Side-chain replacements in a nanobody designed against a Desulfofustis glutaredoxin

Target, glutaredoxin from Desulfofustis: MTDKKVSLLVLSTCLQCKALMELLKTHEIDYDVTHVDLMPKDERSELFKKMAPYNEKKAFPVIFIGDKAIIGFQRKLIMEELGVNQ

Starting nanobody (VHH): QVQLVESGGGLVQPGGSLRLSCAASGFSSKIKNIGWYRQAPGKQRELVARFISAFLTLYADSVKGRFTISGDNAKNTVYLQMNSLKPEDTAVYYCNALALDERNPTTLIQYWGQGTQVTVSS

Folding the sequences together gives this model.
């Protein structure tokens, strides 16, 4: 089990985002989540500016594990970074 | 019930520092997306900083490099360290929290503190 911090950026209507959250819950991984589409407009604009260097296409979900960011629901890579069985 | 309590405001000279705290209670889980807004007399309330995670914090352009937001899950507390203060930072600073409505998870509920006055004057 990982001791790394896990944080997610998701959209409230995104099926892959929901699938990622279910995967994390199934493996009892604590995580923070931000629903980007529900954020105040000015804060969402600042978030997109900050994401641009590594997520120009604004793809979701985004998962941070420790100091690494993974764009999209890349199940195998995410499981490897979390140190959990598949 | 959810409560947000600010502290740490006061009077300081230009170039000085202050540290604001926002203590959250009544939430059933970890720190919610807590941030700071400010409102100067005659102006609209504006975002100062938002704590999303250790890797993702948002700042207004006017405070970047001078203000630092941080969180402490063990105490359900978020801090705003304000350095190199300027007279234009004078405002009432409000703690704000964003939480999903558990009954309708497509809706955010905003919670606001009472505000703490910061005055930067020579």
């Amino acid at each position: 089990m990982t001791d790394k911090k896990v944080s997610l950026l998701v959209l409230s209507t995104c099926l892959q985002c929901k699938a990622l959250m279910e995967l994390l819950k199934t493996h009892e991984i604590d995580y923070d989540v931000t629903h980007v589409d529900l954020m105040p407009k000015d804060e969402r604009s600042e978030l997109f500016k900050k994401m641009a260097p590594y997520n120009e296409k604004k793809a979701f979900p985004v998962i941070f594990i420790g100091d690494k960011a993974i764009i999209g629901f890349q199940r195998k890579l995410i499981m490897e970074e979390l140190g959990v069985n598949q | 019930q959810v409560q947000l309590v600010e502290s740490g405001g006061g009077l300081v000279q230009p170039g000085g520092s202050l540290r604001l705290s926002c203590a959250a209670s009544g939430f059933s889980s970890k720190i919610k997306n807590i941030g700071w807004y400010r409102q100067a007399p005659g102006k609209q309330r504006e975002l100062v900083a938002r704590f999303i995670s250790a890797f993702l914090t948002l700042y207004a352009d006017s405070v970047k490099g001078r203000f630092t937001i941080s969180g402490d899950n063990a105490k359900n507390t978020v801090y705003l360290q304000m350095n190199s203060l300027k007279p234009e930072d004078t405002a009432v600073y409000y703690c704000n929290a964003l939480a999903l409505d558990e009954r309708n998870p497509t809706t955010l509920i905003q919670y606001w503190g009472q505000g703490t006055q910061v005055t930067v004057s020579s």

Residues are numbered sequentially along each chain, not by an antibody scheme. The site combines a helical face of the target (E43, E46, L47, K50), neighboring strands (L9, T34, F64) and the stretch from L38 to P40. The nanobody meets it mainly through CDR2, with help from CDR1, CDR3 and the framework. All structures and binding effects here are computed, and none has been tested by experiment.

Each variant is made from, and compared with, the best design so far, called the incumbent. Residues belong to the nanobody unless identified as the target's.

1. The first variant combines K32D in CDR1 with F55L in CDR2. K32 has no stable contact, while F55 lies against target F64, G66 and D67. In the model, binding moves upward, and the variant becomes the incumbent. D32 hydrogen-bonds to both the side chain and backbone of target H35, and L55 meets target F64, D67 and K68. Giving an idle position a hydrogen-bond acceptor is a plausible source of the gain, although the two replacements cannot be separated here.

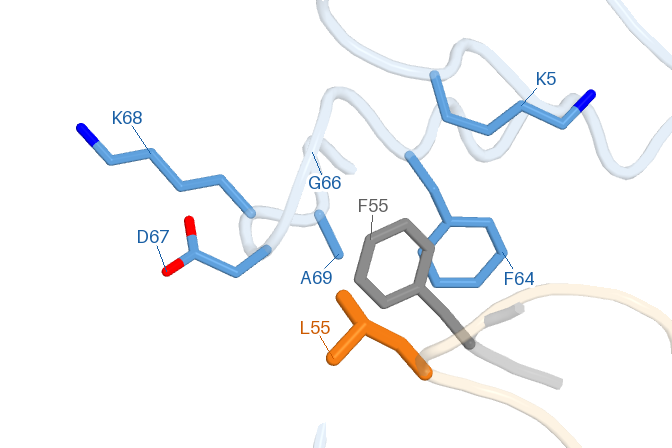
F55L beside target F64, G66, D67 and K68, with the old side chain gray, the new one orange and target residues blue. Only one of the repeated predictions is pictured each time, with dashes for its possible hydrogen bonds; only those that persist from model to model count as bonds in the text.

2. Next come T57S in CDR2 and T106H in CDR3. The backbone of T57 hydrogen-bonds to target K50, and T106 only grazes target L38. The result is a tighter predicted binder, so both replacements are carried forward. S57 keeps the backbone bond, H106 brushes target S12, T13 and L38, and N33 settles against target T34. These small shifts do not clearly explain the improvement.

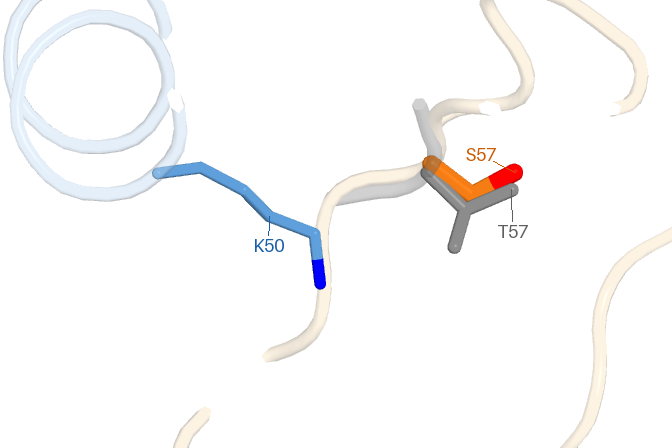
T57S beside target K50.

3. S53N in CDR2 is paired with L108E in CDR3. S53 lightly touches target S7 and F64, and L108 rests on target L38. The variant's predicted binding falls far below the incumbent's. N53 lies against target S7 and E108 still reaches target L38, but D32 loses its bond to the backbone of target H35. A carboxylate is a poor partner for leucine and may be costly there, though this pair alone cannot establish that.

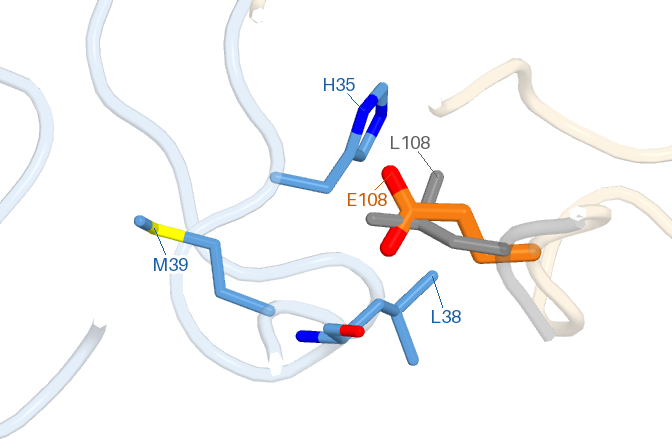
L108E near target H35, L38 and M39.

4. L98S and Q110Y both alter CDR3, where L98 sits against target P40 and Q110 skims the same proline. Predicted affinity is greatly reduced. S98 has no stable contact, Y110 only brushes target L38, and N33 loses its hold on target T34. Serine is probably too short and polar to cover the proline ring, but the tyrosine may also contribute.

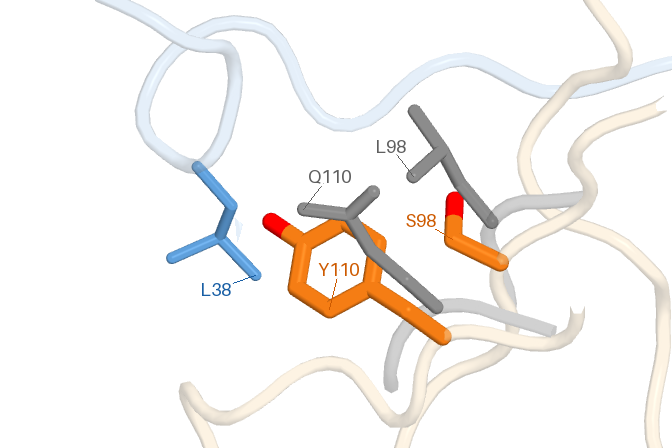
Q110Y and L98S near target L38, with the old binder superimposed on the new pose.

5. S53T accompanies L108P, changing the serine at the edge of target S7 and F64 and the leucine on target L38. This is probably a much worse binder. T53 meets target F64 and P108 stays on target L38, but L55 loses target F64 and D67, and L56 loses target L9. A branched threonine may crowd CDR2, or proline may distort the CDR3 backbone.

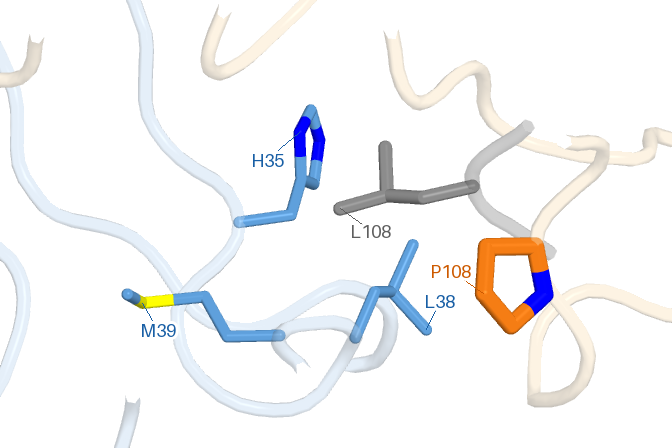
L108P near target H35, L38 and M39.

6. S57A and L108N replace the residue whose backbone binds target K50 and the leucine that covers target L38. Modeled binding moves downward. N108 keeps touching target L38 and hydrogen-bonds to its backbone, while A57 retains only a faint contact with target K50. The new bond apparently does not repay the loss of the old one and of leucine's nonpolar surface.

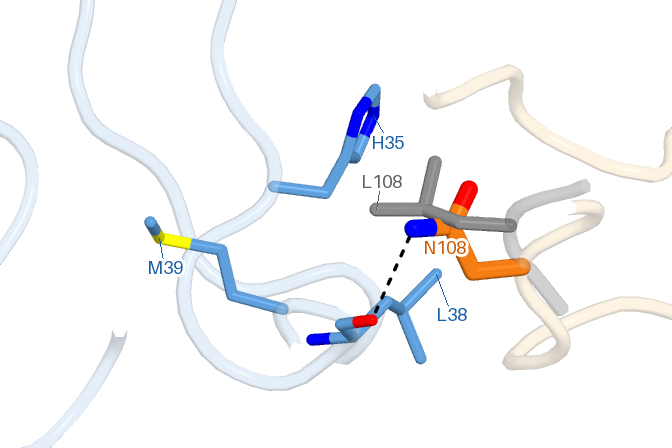
L108N near target H35, L38 and M39.

7. L56Y and L58F put aromatic rings into CDR2. L56 nestles among target L9, L47, K50 and F64, and L58 lies along target E43, E46 and L47. The model makes this a looser binder than the incumbent. Y56 reaches target Y54 but leaves target L47 and K50, while F58 adds target M39. The S57 backbone bond disappears and L55 leaves target F64, suggesting that the extra bulk displaces the loop.

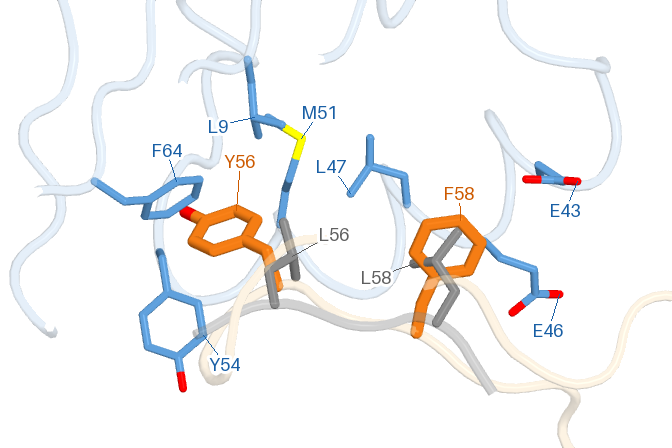
L56Y and L58F among target L9, E43, E46, L47, Y54 and F64.

8. D32N is made alone, at the aspartate that hydrogen-bonds to target H35. The variant is predicted to underperform the incumbent. N32 loses the histidine and merely grazes target V33 and T34. Asparagine is nearly the same size as aspartate, so the charge and accepting oxygens of the carboxylate are probably what matter.

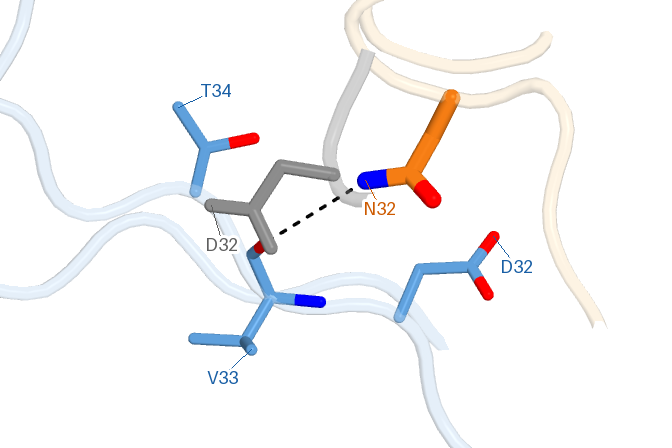
D32N near target D32, V33 and T34, with the old binder superimposed on the new pose.

9. L56F is combined with L100N in CDR3. L56 touches target L9, L47, K50 and F64, and L100 leans on target H35. Computed affinity is reduced. F56 keeps the leucine's partners and adds target M51, and N100 gains a hydrogen bond to target H35, yet the S57 backbone bond is lost again. A ring at 56 may push its neighbor out of position, although the loss of leucine at 100 could also count.

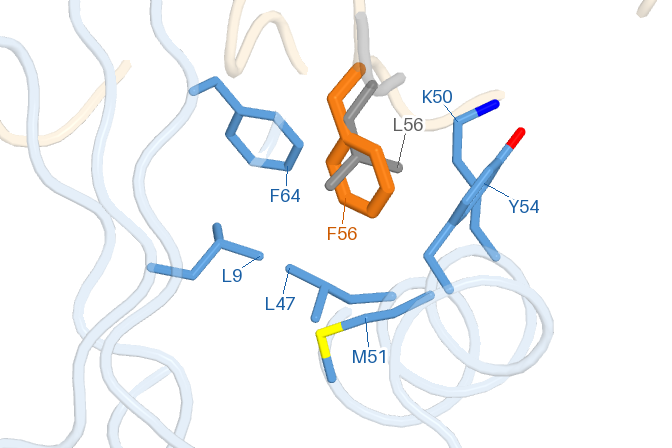
L56F among target L9, L47, K50, M51 and F64.

10. T107V exchanges a hydroxyl for a methyl group at a CDR3 position that only skims target L38. The model rates this as probably neutral, and the incumbent stays. V107 makes the same slight contact, and framework K64 gains a salt bridge to target E46 without evident benefit. Position 107 seems too peripheral for its polarity to matter much.

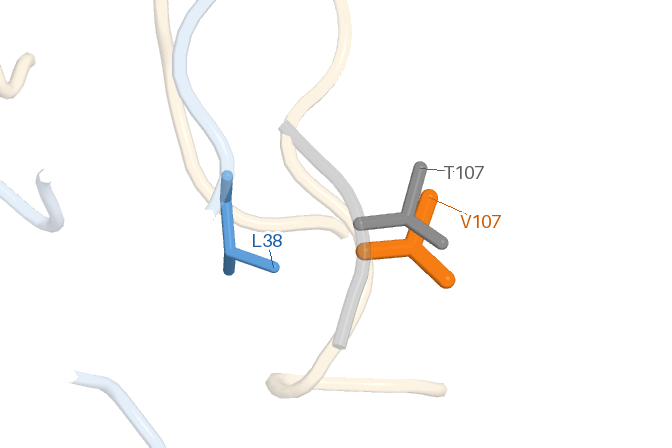
T107V beside target L38.

11. D32L puts a nonpolar side chain in place of the aspartate bonded to target H35. According to the model, binding declines. L32 still lies against the histidine but its side chain cannot hydrogen-bond, and K30 loses its bond to the backbone of target Y31. Together with D32N, this suggests that filling the space is insufficient and that the carboxylate's bonds are valuable.

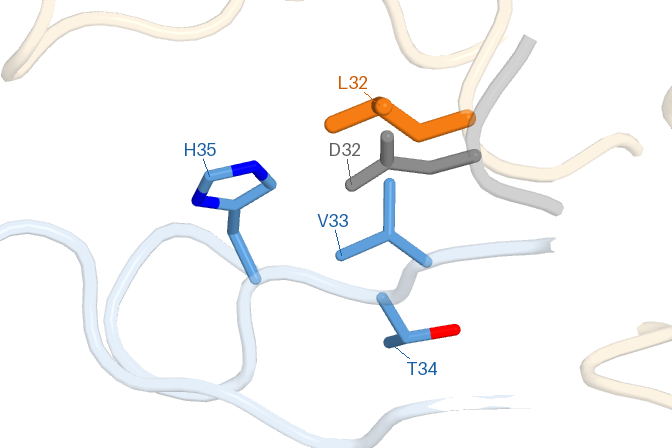
D32L near target V33, T34 and H35.

12. N33L in CDR1 is paired with S57R. N33 hydrogen-bonds to target T34, and the S57 backbone to target K50. The result is a far looser predicted binder. Both bonds vanish, leaving only glancing contacts. The nanobody's D32 also leaves target H35 and lies near the target's own D32, a like charge. Leucine cannot replace the amide's bond, and arginine may be unwelcome beside a lysine, so either could start the disruption.

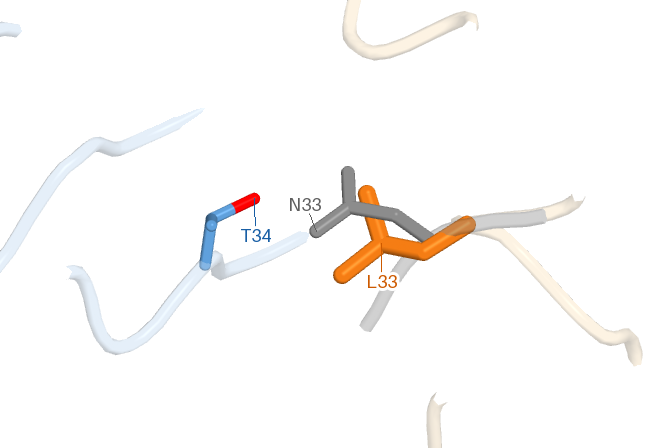
N33L beside target T34.

13. S53N now appears alone, replacing the serine that lightly touches target S7 and F64. Its predicted binding surpasses the incumbent's, and it becomes the new incumbent. N53 hydrogen-bonds to target S7 and lies against target F64, while framework N73 bonds to target D32 and K64 pairs with target E46. The longer amide appears to span a gap that serine leaves open. This also points to L108E as the likely liability in variant 3.

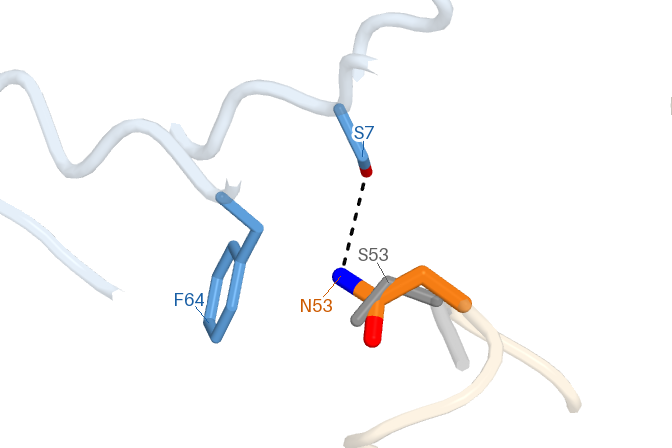
S53N beside target S7 and F64.

14. N53Q and L56Y enlarge the asparagine bonded to target S7 and the leucine among target L9, L47 and K50. Predicted affinity drops sharply. Q53 still touches target S7 but loses the hydrogen bond and target F64. Y56 reaches target M51 and F64, while the S57 backbone bond and the K64 salt bridge disappear. Glutamine may overshoot its partner, compounding the suspected cost of a ring at 56.

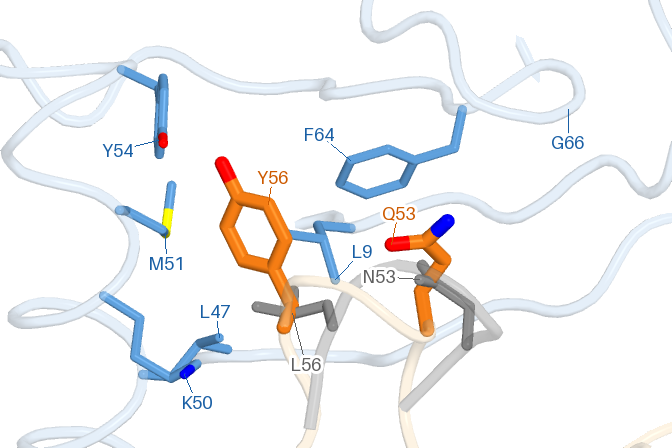
L56Y and N53Q among target L9, L47, K50, M51 and F64.

15. R50K in CDR2 comes with L98V. R50 forms a salt bridge with target E43, and L98 covers target P40. The model marks this as probably a much worse binder. K50 in the nanobody preserves the salt bridge, but V98 has no stable contact, and N33 loses target T34, just as it does in the L98S variant. The repeated pattern suggests that position 98 needs leucine's reach, although a cost from R50K is not excluded.

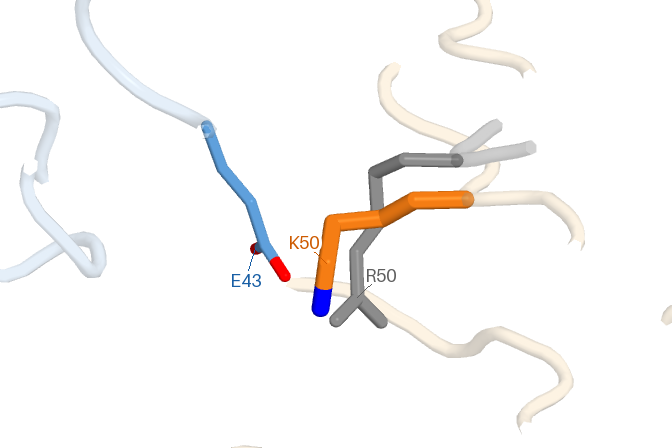
R50K beside target E43.

16. L56W and S57W place adjacent tryptophans where leucine meets target L9, L47 and K50 and the serine backbone binds target K50. Modeled binding moves steeply downward. W56 adds target M51 and F64, but W57 only brushes target K50, and K64 loses its salt bridge. Every variant with an aromatic residue at 56 has lost the backbone bond at 57, which suggests that a broader contact comes at the expense of loop placement.

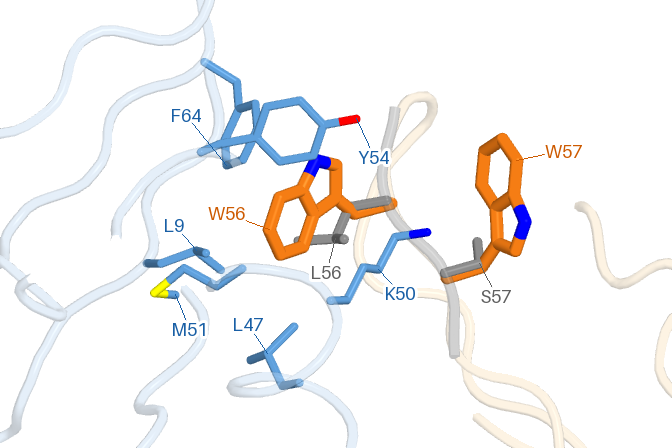
L56W and S57W among target L9, L47, K50, M51 and F64.

17. K30R changes a CDR1 lysine that hydrogen-bonds to the backbone of target Y31 and forms a salt bridge with target D32. The variant is predicted to bind about as tightly as the incumbent, which is retained. R30 keeps the hydrogen bond but not the salt bridge. That ion pair may therefore contribute little, as is common when charges are exposed to water.

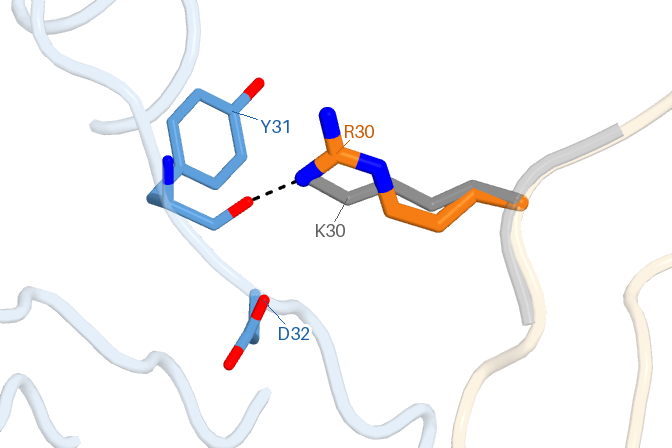
K30R beside target Y31 and D32.

18. D32K restores the starting lysine in place of the aspartate bonded to target H35, and L55G removes the side chain lying on target F64 and D67. The variant is predicted to underperform the incumbent by a wide margin. Neither new residue makes a stable contact, and K30 loses target Y31 and D32. The result fits the other replacements of D32, while glycine probably adds a cost by uncovering target F64 and loosening the loop.

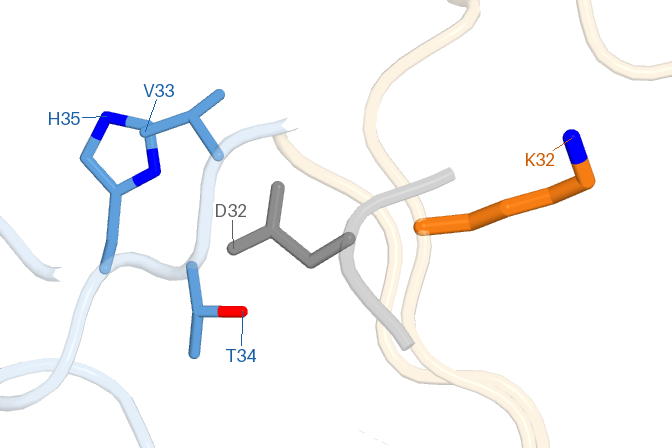
D32K near target V33, T34 and H35.

19. K30Y puts an aromatic ring in place of the lysine that binds target Y31 and D32. Predicted affinity is essentially unchanged, and the incumbent stands. Y30 lies against target D32 and V33 and hydrogen-bonds to the backbone of the latter. Since lysine, arginine and tyrosine fare alike, this position seems able to trade one set of contacts for another.

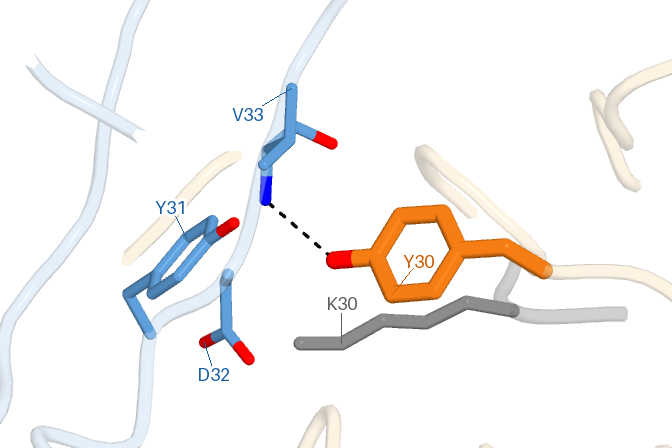
K30Y beside target Y31, D32 and V33.

The best design overall is variant 13, which carries K32D, S53N, F55L, T57S and T106H. It is predicted to bind far better than the starting nanobody, and its interface is modeled with confidence.

Final nanobody: QVQLVESGGGLVQPGGSLRLSCAASGFSSKIDNIGWYRQAPGKQRELVARFINALLSLYADSVKGRFTISGDNAKNTVYLQMNSLKPEDTAVYYCNALALDERNPHTLIQYWGQGTQVTVSS

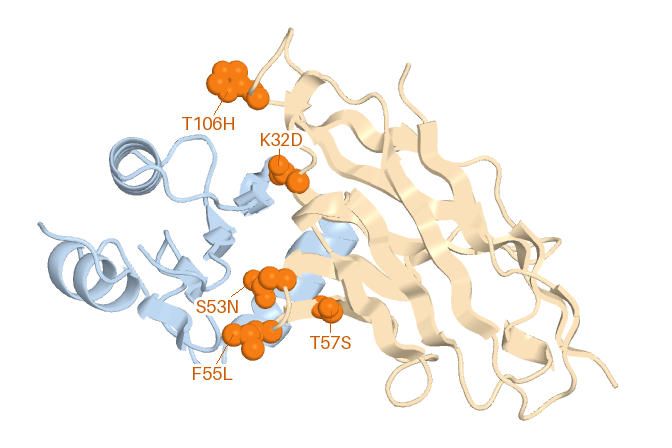
The whole final complex, with the target pale blue, the binder pale orange and side chains that differ from the start as orange spheres.

Along the target's strands, the predictions favor precisely fitted polar side chains. The clearest cases, each supported by single replacements, are aspartate at 32 for target H35 and asparagine at 53 for target S7 and F64. N33, bonded to target T34, also appears worth keeping.

Elsewhere the predictions favor leucine, although the evidence comes from paired replacements. L55 covers target F64, L56 and L58 lie against the helix around target L47, and L98, L100 and L108 meet target P40, H35 and L38, respectively. Serine at 57 is compatible with the backbone bond to target K50. R50 and K64 supply positive partners for target E43 and E46, though their individual worth is not isolated.

The models argue against aromatic rings at 56, large residues at 57, shorter side chains at 98, glycine at 55, and glutamate or proline at 108. Positions 30 and 107 tolerate the replacements tried. In these predictions, added contacts are a poor trade when they cost the hydrogen bonds to target T34, H35 or K50.